User: The target is the filamentous hemagglutinin N-terminal domain-containing protein from Pseudomonas corrugata, and the binder is a small designed protein.
Target: PYGITCNGCGFINTPQATLTTGKPIVENGQVSRYQVDQGSVTVEGAGLNATNVDRFEIITRSAKINAEIQAKNLTIVAGR
Starting binder: SDGDDDDDDVRLKIRFPPGIKRLNLVLPGLELNMKNPHAGQIDIIPIVDREEAEEIIRKVKRKYPDAEVEILN

Predicted starting complex, target first:
């Protein structure tokens, strides 16, 4: 029952941001992939503002969005 | 698929055209009722059984005929 809930979330200025319940797999000092076994991302209420990143990703087993998401490029990956 | 394998998951890439301000869609692992007021690029990638993929493609194309759906890998 691992989860992340956003209600009025924002992000710092960066080319890419990833919101994930997965574990980062680091190779050569860089994140190479995310291992997602469980967890959910919920966006509700005041929503999520990622307009100060170029690419915004949500990577999780399960995603529930019932709110506003502001993003330039949004990718949501759900499942394994 | 005729039952060899629930380990035969595929990724469906669903690319919505720019300009969609509201996305309402329920897929495996995804409950989407979201507003996107500046209508940027949205890609949704459910990971689903191959057996379910065709039905999901039909569901998405019925509601969002301008969406592009591609089976990845």
């Amino acid at each position: 029952p691992y989860g992340i809930t956003c209600n009025g979330c924002g992000f710092i200025n960066t080319p890419q941001a990833t919101l994930t319940t997965g574990k980062p797999i680091v190779e050569n000092g860089q994140v190479s992939r995310y291992q997602v076994d469980q967890g959910s991302v919920t966006v509700e209420g005041a929503g999520l503002n990622a307009t100060n990143v170029d690419r915004f990703e949500i990577i999780t087993r399960s995603a529930k969005i019932n709110a506003e998401i502001q993003a330039k490029n949004l990718t949501i990956v759900a499942g394994r | 698929s005729d039952g060899d394998d629930d380990d035969d998951d595929v990724r469906l890439k669903i690319r919505f055209p720019p300009g969609i301000k509201r996305l309402n869609l329920v897929l495996p692992g995804l409950e989407l009722n979201m507003k996107n007021p500046h209508a940027g690029q949205i890609d949704i990638i459910p990971i689903v059984d191959r057996e379910e993929a065709e039905e999901i493609i039909r569901k998405v194309k019925r509601k969002y005929p301008d969406a592009e759906v591609e089976i990845l890998n």
All the structures and binding effects discussed here are computed, not measured. The first design carries L30Y/K35L, both in the binder's third strand. What happens?

Expert: It comes out level with the starting design in the prediction, so the start remains the working design. L30 lies against the target's A78. Y30 keeps that contact, adds I76, and its side chain hydrogen-bonds to the backbone of both residues. L35 gives up the lysine's charge but still touches the target's E68 and keeps its backbone hydrogen bonds to A67 and I69. Perhaps the gain at 30 is offset by losing a lysine that suits acidic E68, though the pair can't be split.

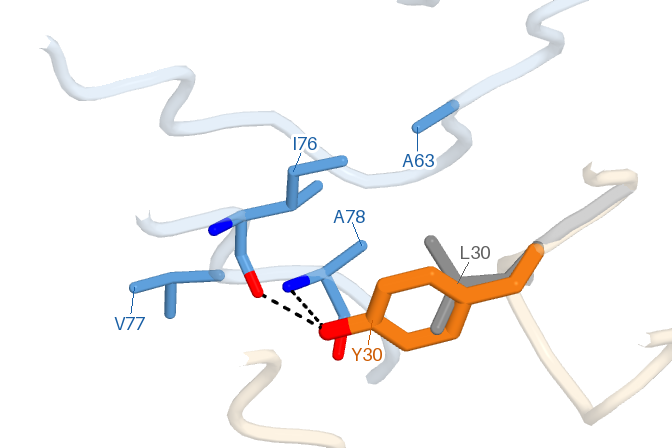
L30Y in close-up, with the old side chain gray, the new one orange and the target's A63, I76, V77 and A78 blue. Only one of the repeated predictions is pictured each time, with dashes for its possible hydrogen bonds; the text counts only contacts that most of the models share.

User: Next is D9A/Q41L on the same starting design. D9 is in the first strand and Q41 in a loop. Does either matter?

Expert: Again the prediction comes out level, and the working design stays as it was. D9 has no steady partner on the target, and A9 only grazes R80, so little is at stake there. At 41, the backbone hydrogen bonds to the target's K72 and L74 survive the change to leucine, and the binder's backbone gains another to N73. The likely reading is that this position works mainly through its backbone.

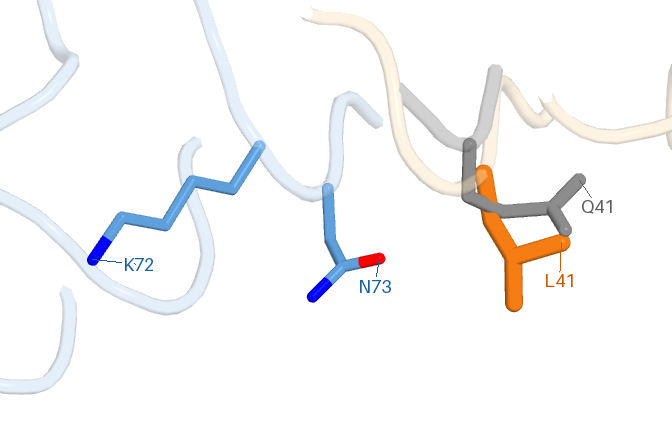
Q41L in close-up, beside the target's K72 and N73.

User: Now Q41A/I42T, where the loop runs into the fourth strand. Both side chains get smaller, and 42 turns polar. How does that fare?

Expert: This design comes out ahead in the prediction and becomes the working design, so A41 and T42 are carried forward. A41 loses the backbone hydrogen bond to the target's K72, keeps the one to L74 and gains one to N73. T42 rests on L74, which I42 hardly reached. Elsewhere, the binder's M34 now reaches I76, while N36 touches I69 and hydrogen-bonds to the backbone of A71. Smaller side chains may let the binder sit closer here, but nothing separates the two mutations. The N73 bond alone is a weak explanation, since Q41L gained it too.

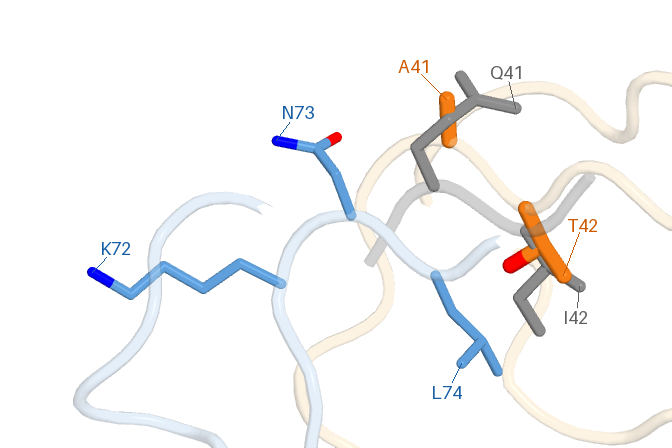
Q41A and I42T in close-up, beside the target's K72, N73 and L74.

User: On that new working design, try G40K/D43M. One puts a charge in the loop, and the other takes one out of strand four. Which way does it go?

Expert: It comes out far behind in the prediction, and the working design stays. D43 pairs through its backbone with the target's L74 and I76 and touches T75. M43 loses all of that and only leans on I76. K40 swaps its backbone bond from K72 to L74, and M34 loses L74 and I76. The lost strand pairing probably weighs heavily, but the two mutations can't be told apart.

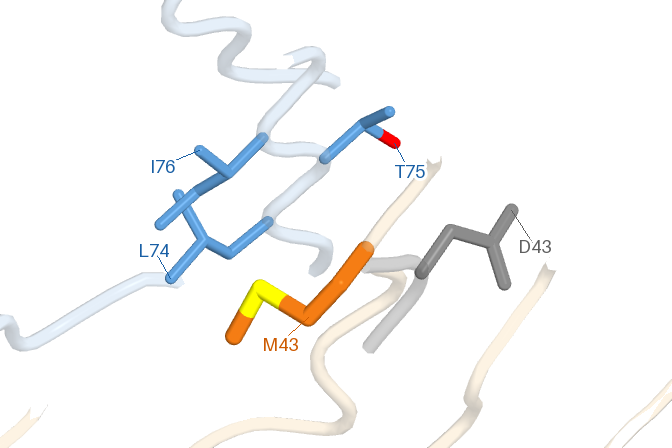
D43M in close-up, beside the target's L74, T75 and I76.

User: What about K35P/A41I, with a proline in strand three and a bulkier side chain in the loop?

Expert: That one comes out behind in the prediction, so neither mutation is kept. K35 holds the target's I69 by a backbone hydrogen bond. P35 loses it, touching A67 and E68 instead. I41 keeps its bond to L74 but drops the one to N73, and the binder's N33 and M34 lose contacts as well. Proline has no backbone hydrogen to give, which makes it a plausible culprit in a paired strand.

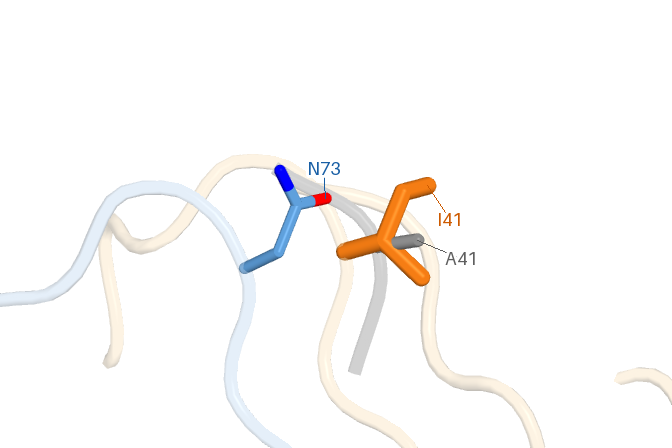
A41I in close-up, beside the target's N73.

User: Then N33E/A39F: an acid in the middle of strand three, and an aromatic ring in the loop.

Expert: Behind again in the prediction, and the working design is unchanged. N33 pairs by backbone with the target's I65 and A67, and its side chain hydrogen-bonds to N66. E33 keeps only the I65 pairing. F39 does settle against A71, which A39 hardly meets, yet M34 loses L74 and I76. The contact gained at 39 seems too little to repay the lost pairing.

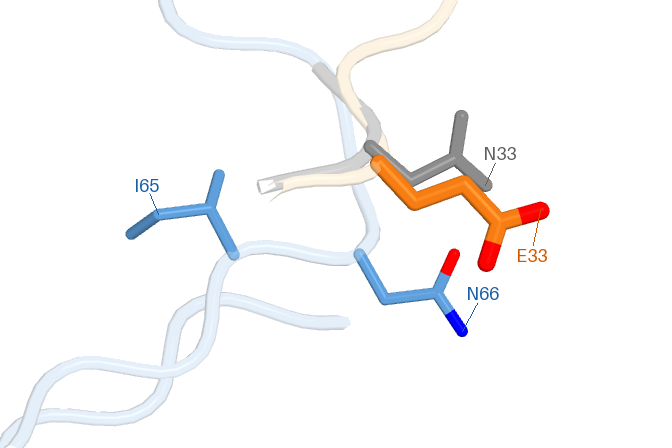
N33E in close-up, beside the target's I65 and N66.

User: K35G/D43E looks gentler. Lysine loses its side chain, and aspartate becomes the slightly longer glutamate. Is it tolerated?

Expert: No, it comes out behind in the prediction, and the working design holds. The contacts don't show why. G35 keeps the backbone bond to the target's I69, and E43 keeps its pairing with L74 and I76 and its touch on T75. Two positions can look intact and still go with a weaker predicted result.

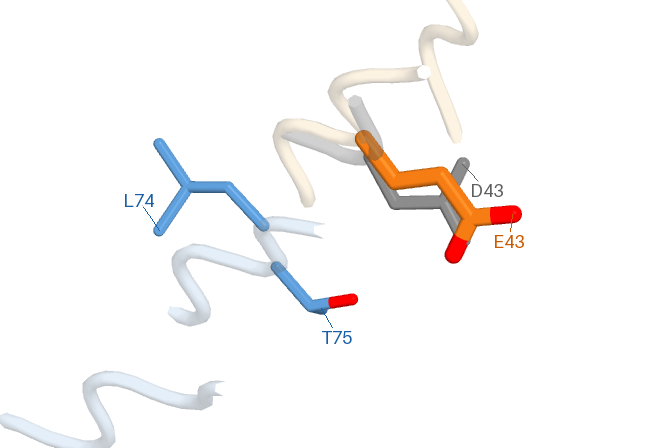
D43E in close-up, beside the target's L74 and T75.

User: G29D/P37A changes two loop positions, one at each end of strand three. What does the prediction say?

Expert: It puts this design behind, so G29 and P37 stay. D29 keeps the backbone bond to the target's A63. P37 lies against E68 and Q70, while A37 has no steady contact, and neighboring H38 loses its hydrogen bond to Q70. A new salt bridge between the binder's D9 and the target's R80 doesn't make up the difference. Alanine is probably too small to cover what proline covers, though G29D may contribute.

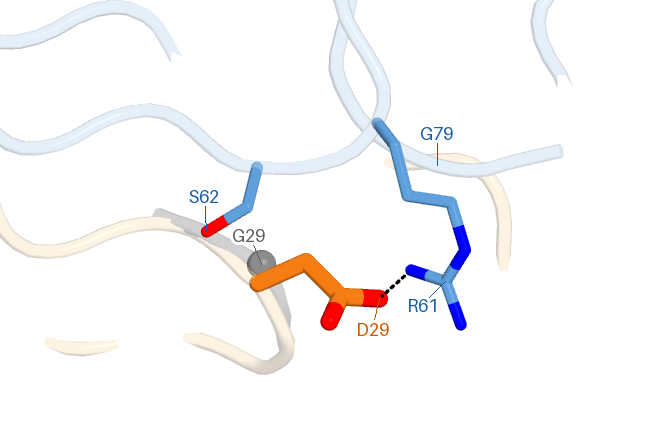
G29D in close-up, beside the target's R61, S62 and G79.

User: Now E31V/N33W, two larger changes of character within strand three. Does the strand accept them?

Expert: It does, in the sense that the design comes out level in the prediction, but the working design is kept. V31 holds the same contacts as E31: backbone pairing with the target's A63 and I65, and a touch on K64. W33 keeps both backbone bonds, to I65 and A67, and trades the hydrogen bond to N66 for contact with its surface. An aromatic side chain seems able to stand in for asparagine while the pairing holds.

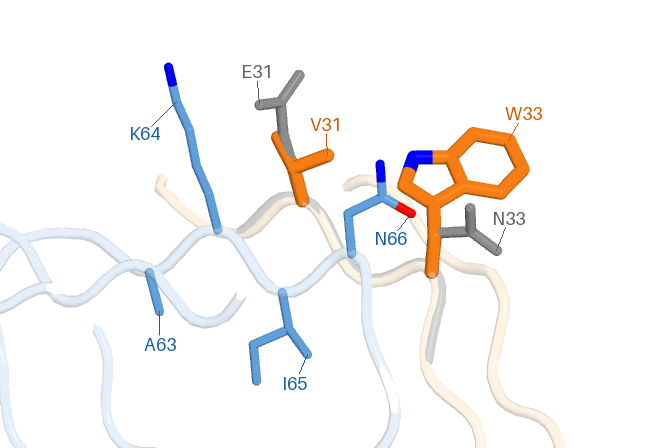
E31V and N33W in close-up, beside the target's A63, K64, I65 and N66.

User: G29Q/D43T, then. This gives a longer polar side chain at 29 and an uncharged one at 43.

Expert: The prediction can't separate it from the working design, which therefore stays. Q29 keeps the backbone bond to the target's A63. T43 keeps the pairing with L74 and I76 and the contact with T75. The negative charge at 43 may therefore not be essential, with a small polar side chain serving as well.

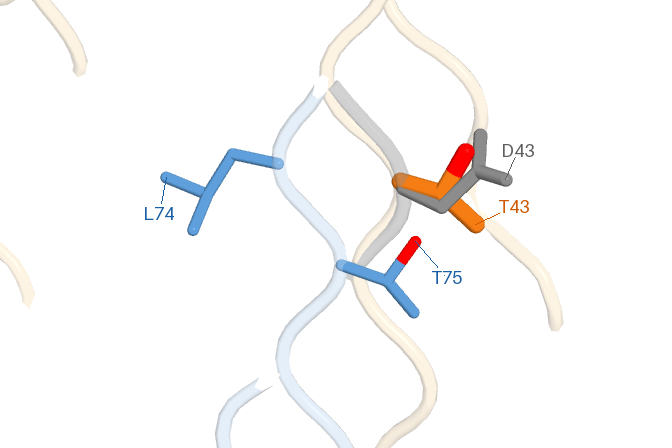
D43T in close-up, beside the target's L74 and T75.

User: L30E/E31T puts an acid where the leucine was and removes the one next door. Does that balance out?

Expert: Not in the prediction, where it comes out behind, and the working design remains. E30 still touches the target's A78 and even hydrogen-bonds to its backbone. T31 keeps every contact E31 had. A likely cost is placing a charge against nonpolar A78, where a greasy side chain fits better, although the pair leaves some doubt.

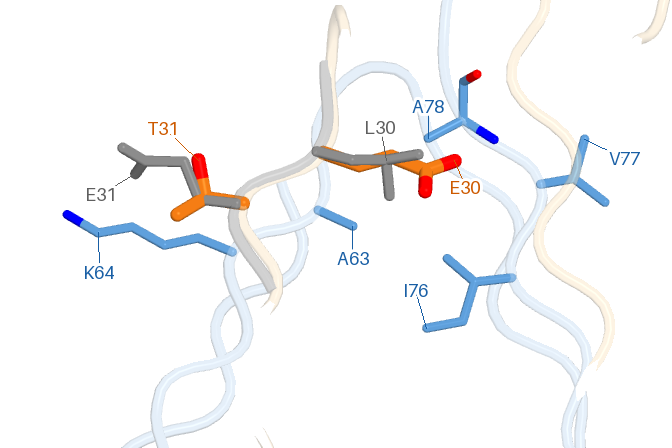
L30E and E31T in close-up, beside the target's A63, K64, I76, V77 and A78.

User: And G29V/A39W, two bulkier loop residues?

Expert: This design also comes out behind in the prediction, so it is dropped. V29 keeps its bond to the target's A63 and gains contact with A78, while W39 only skims K72. Meanwhile M34 loses L74 and I76, and N36 loses its hydrogen bond to the backbone of A71. The added bulk may disturb these neighbors, but which mutation is responsible is unclear.

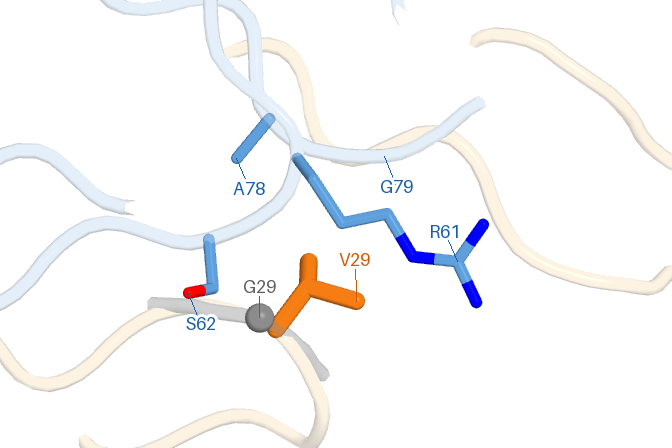
G29V in close-up, beside the target's R61, S62, A78 and G79.

User: N36D/A41I makes a very small change at 36, amide to acid, and brings back the isoleucine at 41. How much can that matter?

Expert: A great deal: it comes out far behind in the prediction, and the working design stands. N36 touches the target's I69 and A71 and hydrogen-bonds to the backbone of A71. D36 loses all of this and only brushes E68. I41 again drops the bond to N73, and M34 loses L74 and I76. Aspartate brings a negative charge near acidic E68, which may hurt, but I41 shares the suspicion.

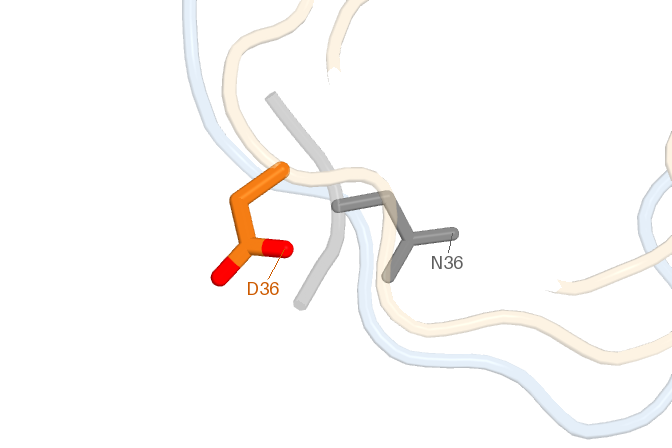
N36D in close-up, with the old binder laid onto the new pose and no target residue close enough to be drawn.

User: L30M/D43Y keeps 30 greasy and puts a ring at 43. What follows?

Expert: The binder shifts on the target, and the design comes out behind in the prediction, leaving the working design in place. M30 touches both I76 and A78, so that side looks sound. Y43 loses the backbone pairing with L74 and I76 and the contact with T75, keeping only a touch on I76. Tyrosine's bulk is a plausible cause, with the pairing lost much as it was with D43M.

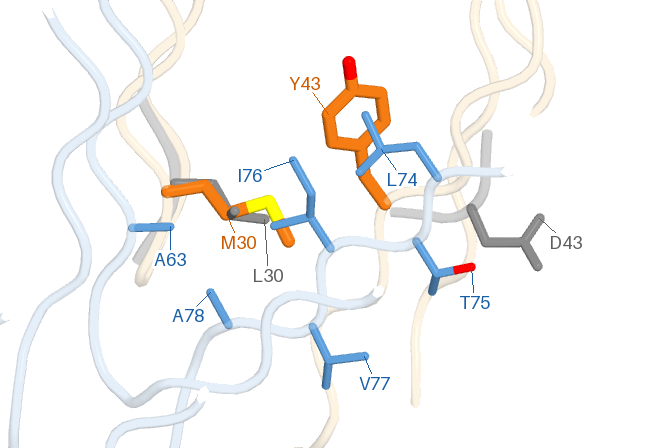
L30M and D43Y in close-up, beside the target's A63, L74, T75, I76, V77 and A78.

User: G40N/I47E adds polar side chains at the loop and at the far end of strand four. Glutamate for isoleucine sounds drastic. Is it?

Expert: It comes out ahead in the prediction and becomes the working design, so N40 and E47 are carried forward. N40 keeps the backbone bond to the target's K72 and adds a hydrogen bond to N73 and contact with it. E47 gives up I47's contact with V77 and A78, but keeps the backbone pairing with A78 and hydrogen-bonds to the backbone of R80. The binder's R11 also gains bonds to the backbone of A78 and R80. Polar side chains seem to suit these edges, though the two mutations share the credit.

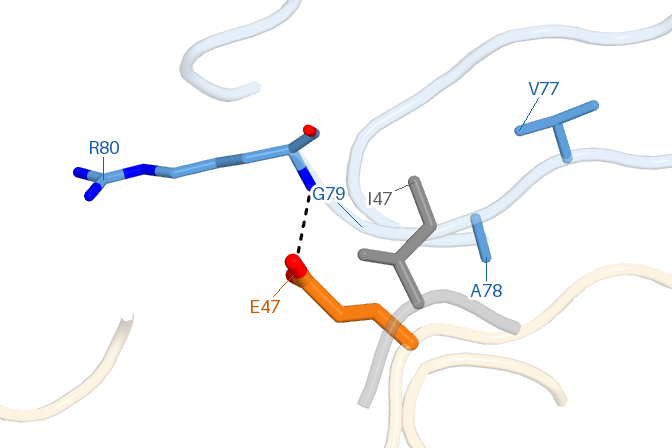
I47E in close-up, beside the target's V77, A78, G79 and R80.

User: From there, R11Y/E47K changes both side chains near R80. What does that do?

Expert: It falls behind in the prediction, so R11 and E47 stay. Y11 keeps a hydrogen bond to the backbone of the target's R80 but loses the one to A78. K47 still pairs with A78 and touches G79, but no longer bonds to R80. Lysine also sets a positive charge near a positive arginine, a likely handicap.

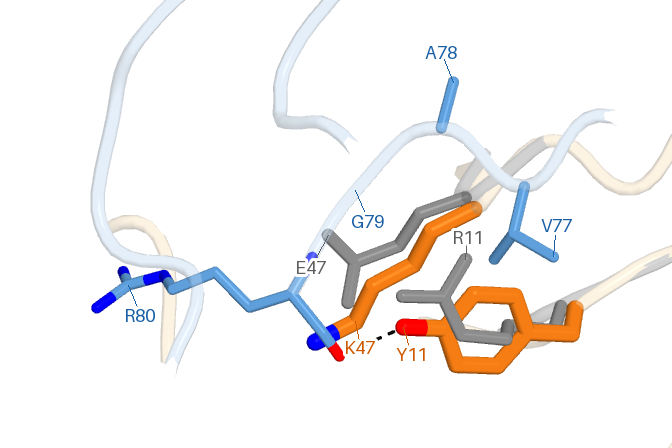
R11Y and E47K in close-up, beside the target's V77, A78, G79 and R80.

User: Which design is best overall?

Expert: The one carrying Q41A/I42T/G40N/I47E, which comes out ahead of the start in the prediction, with a confidently modelled interface.
Final binder: SDGDDDDDDVRLKIRFPPGIKRLNLVLPGLELNMKNPHANATDIIPEVDREEAEEIIRKVKRKYPDAEVEILN

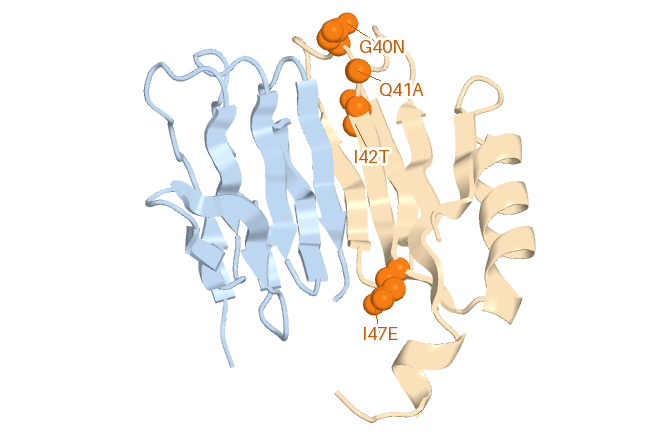
The whole final complex, with the target pale blue, the binder pale orange and the side chains that differ from the start as orange spheres.

User: What, then, does this target want from a binder?

Expert: Above all, the predictions favor two binder strands that pair by backbone with the target's strands: 31, 33 and 35 along A63 to I69, and 43, 45 and 47 along L74 to A78. Designs that lose pairing at 33, 35 or 43 come out behind, so proline at 35 and methionine or tyrosine at 43 are best avoided. Keeping the pairing isn't enough, as K35G/D43E shows.

Side chains then refine the fit. Position 30 favors a nonpolar or aromatic residue against A78: leucine and tyrosine do well, glutamate doesn't, and methionine was tried only beside D43Y. Position 33 accepts asparagine or tryptophan but not glutamate, and 43 accepts aspartate or threonine. In the loop, the predictions favor N36, P37 and a small A41. Isoleucine at 41 and large aromatics at 39 each come out behind twice, always with a partner mutation. At the edges, N40 facing N73, and R11 and E47 reaching the backbone near R80, look favorable, while a lysine at 47 doesn't. Because every design changes two positions at once, these single-residue lessons remain inferences.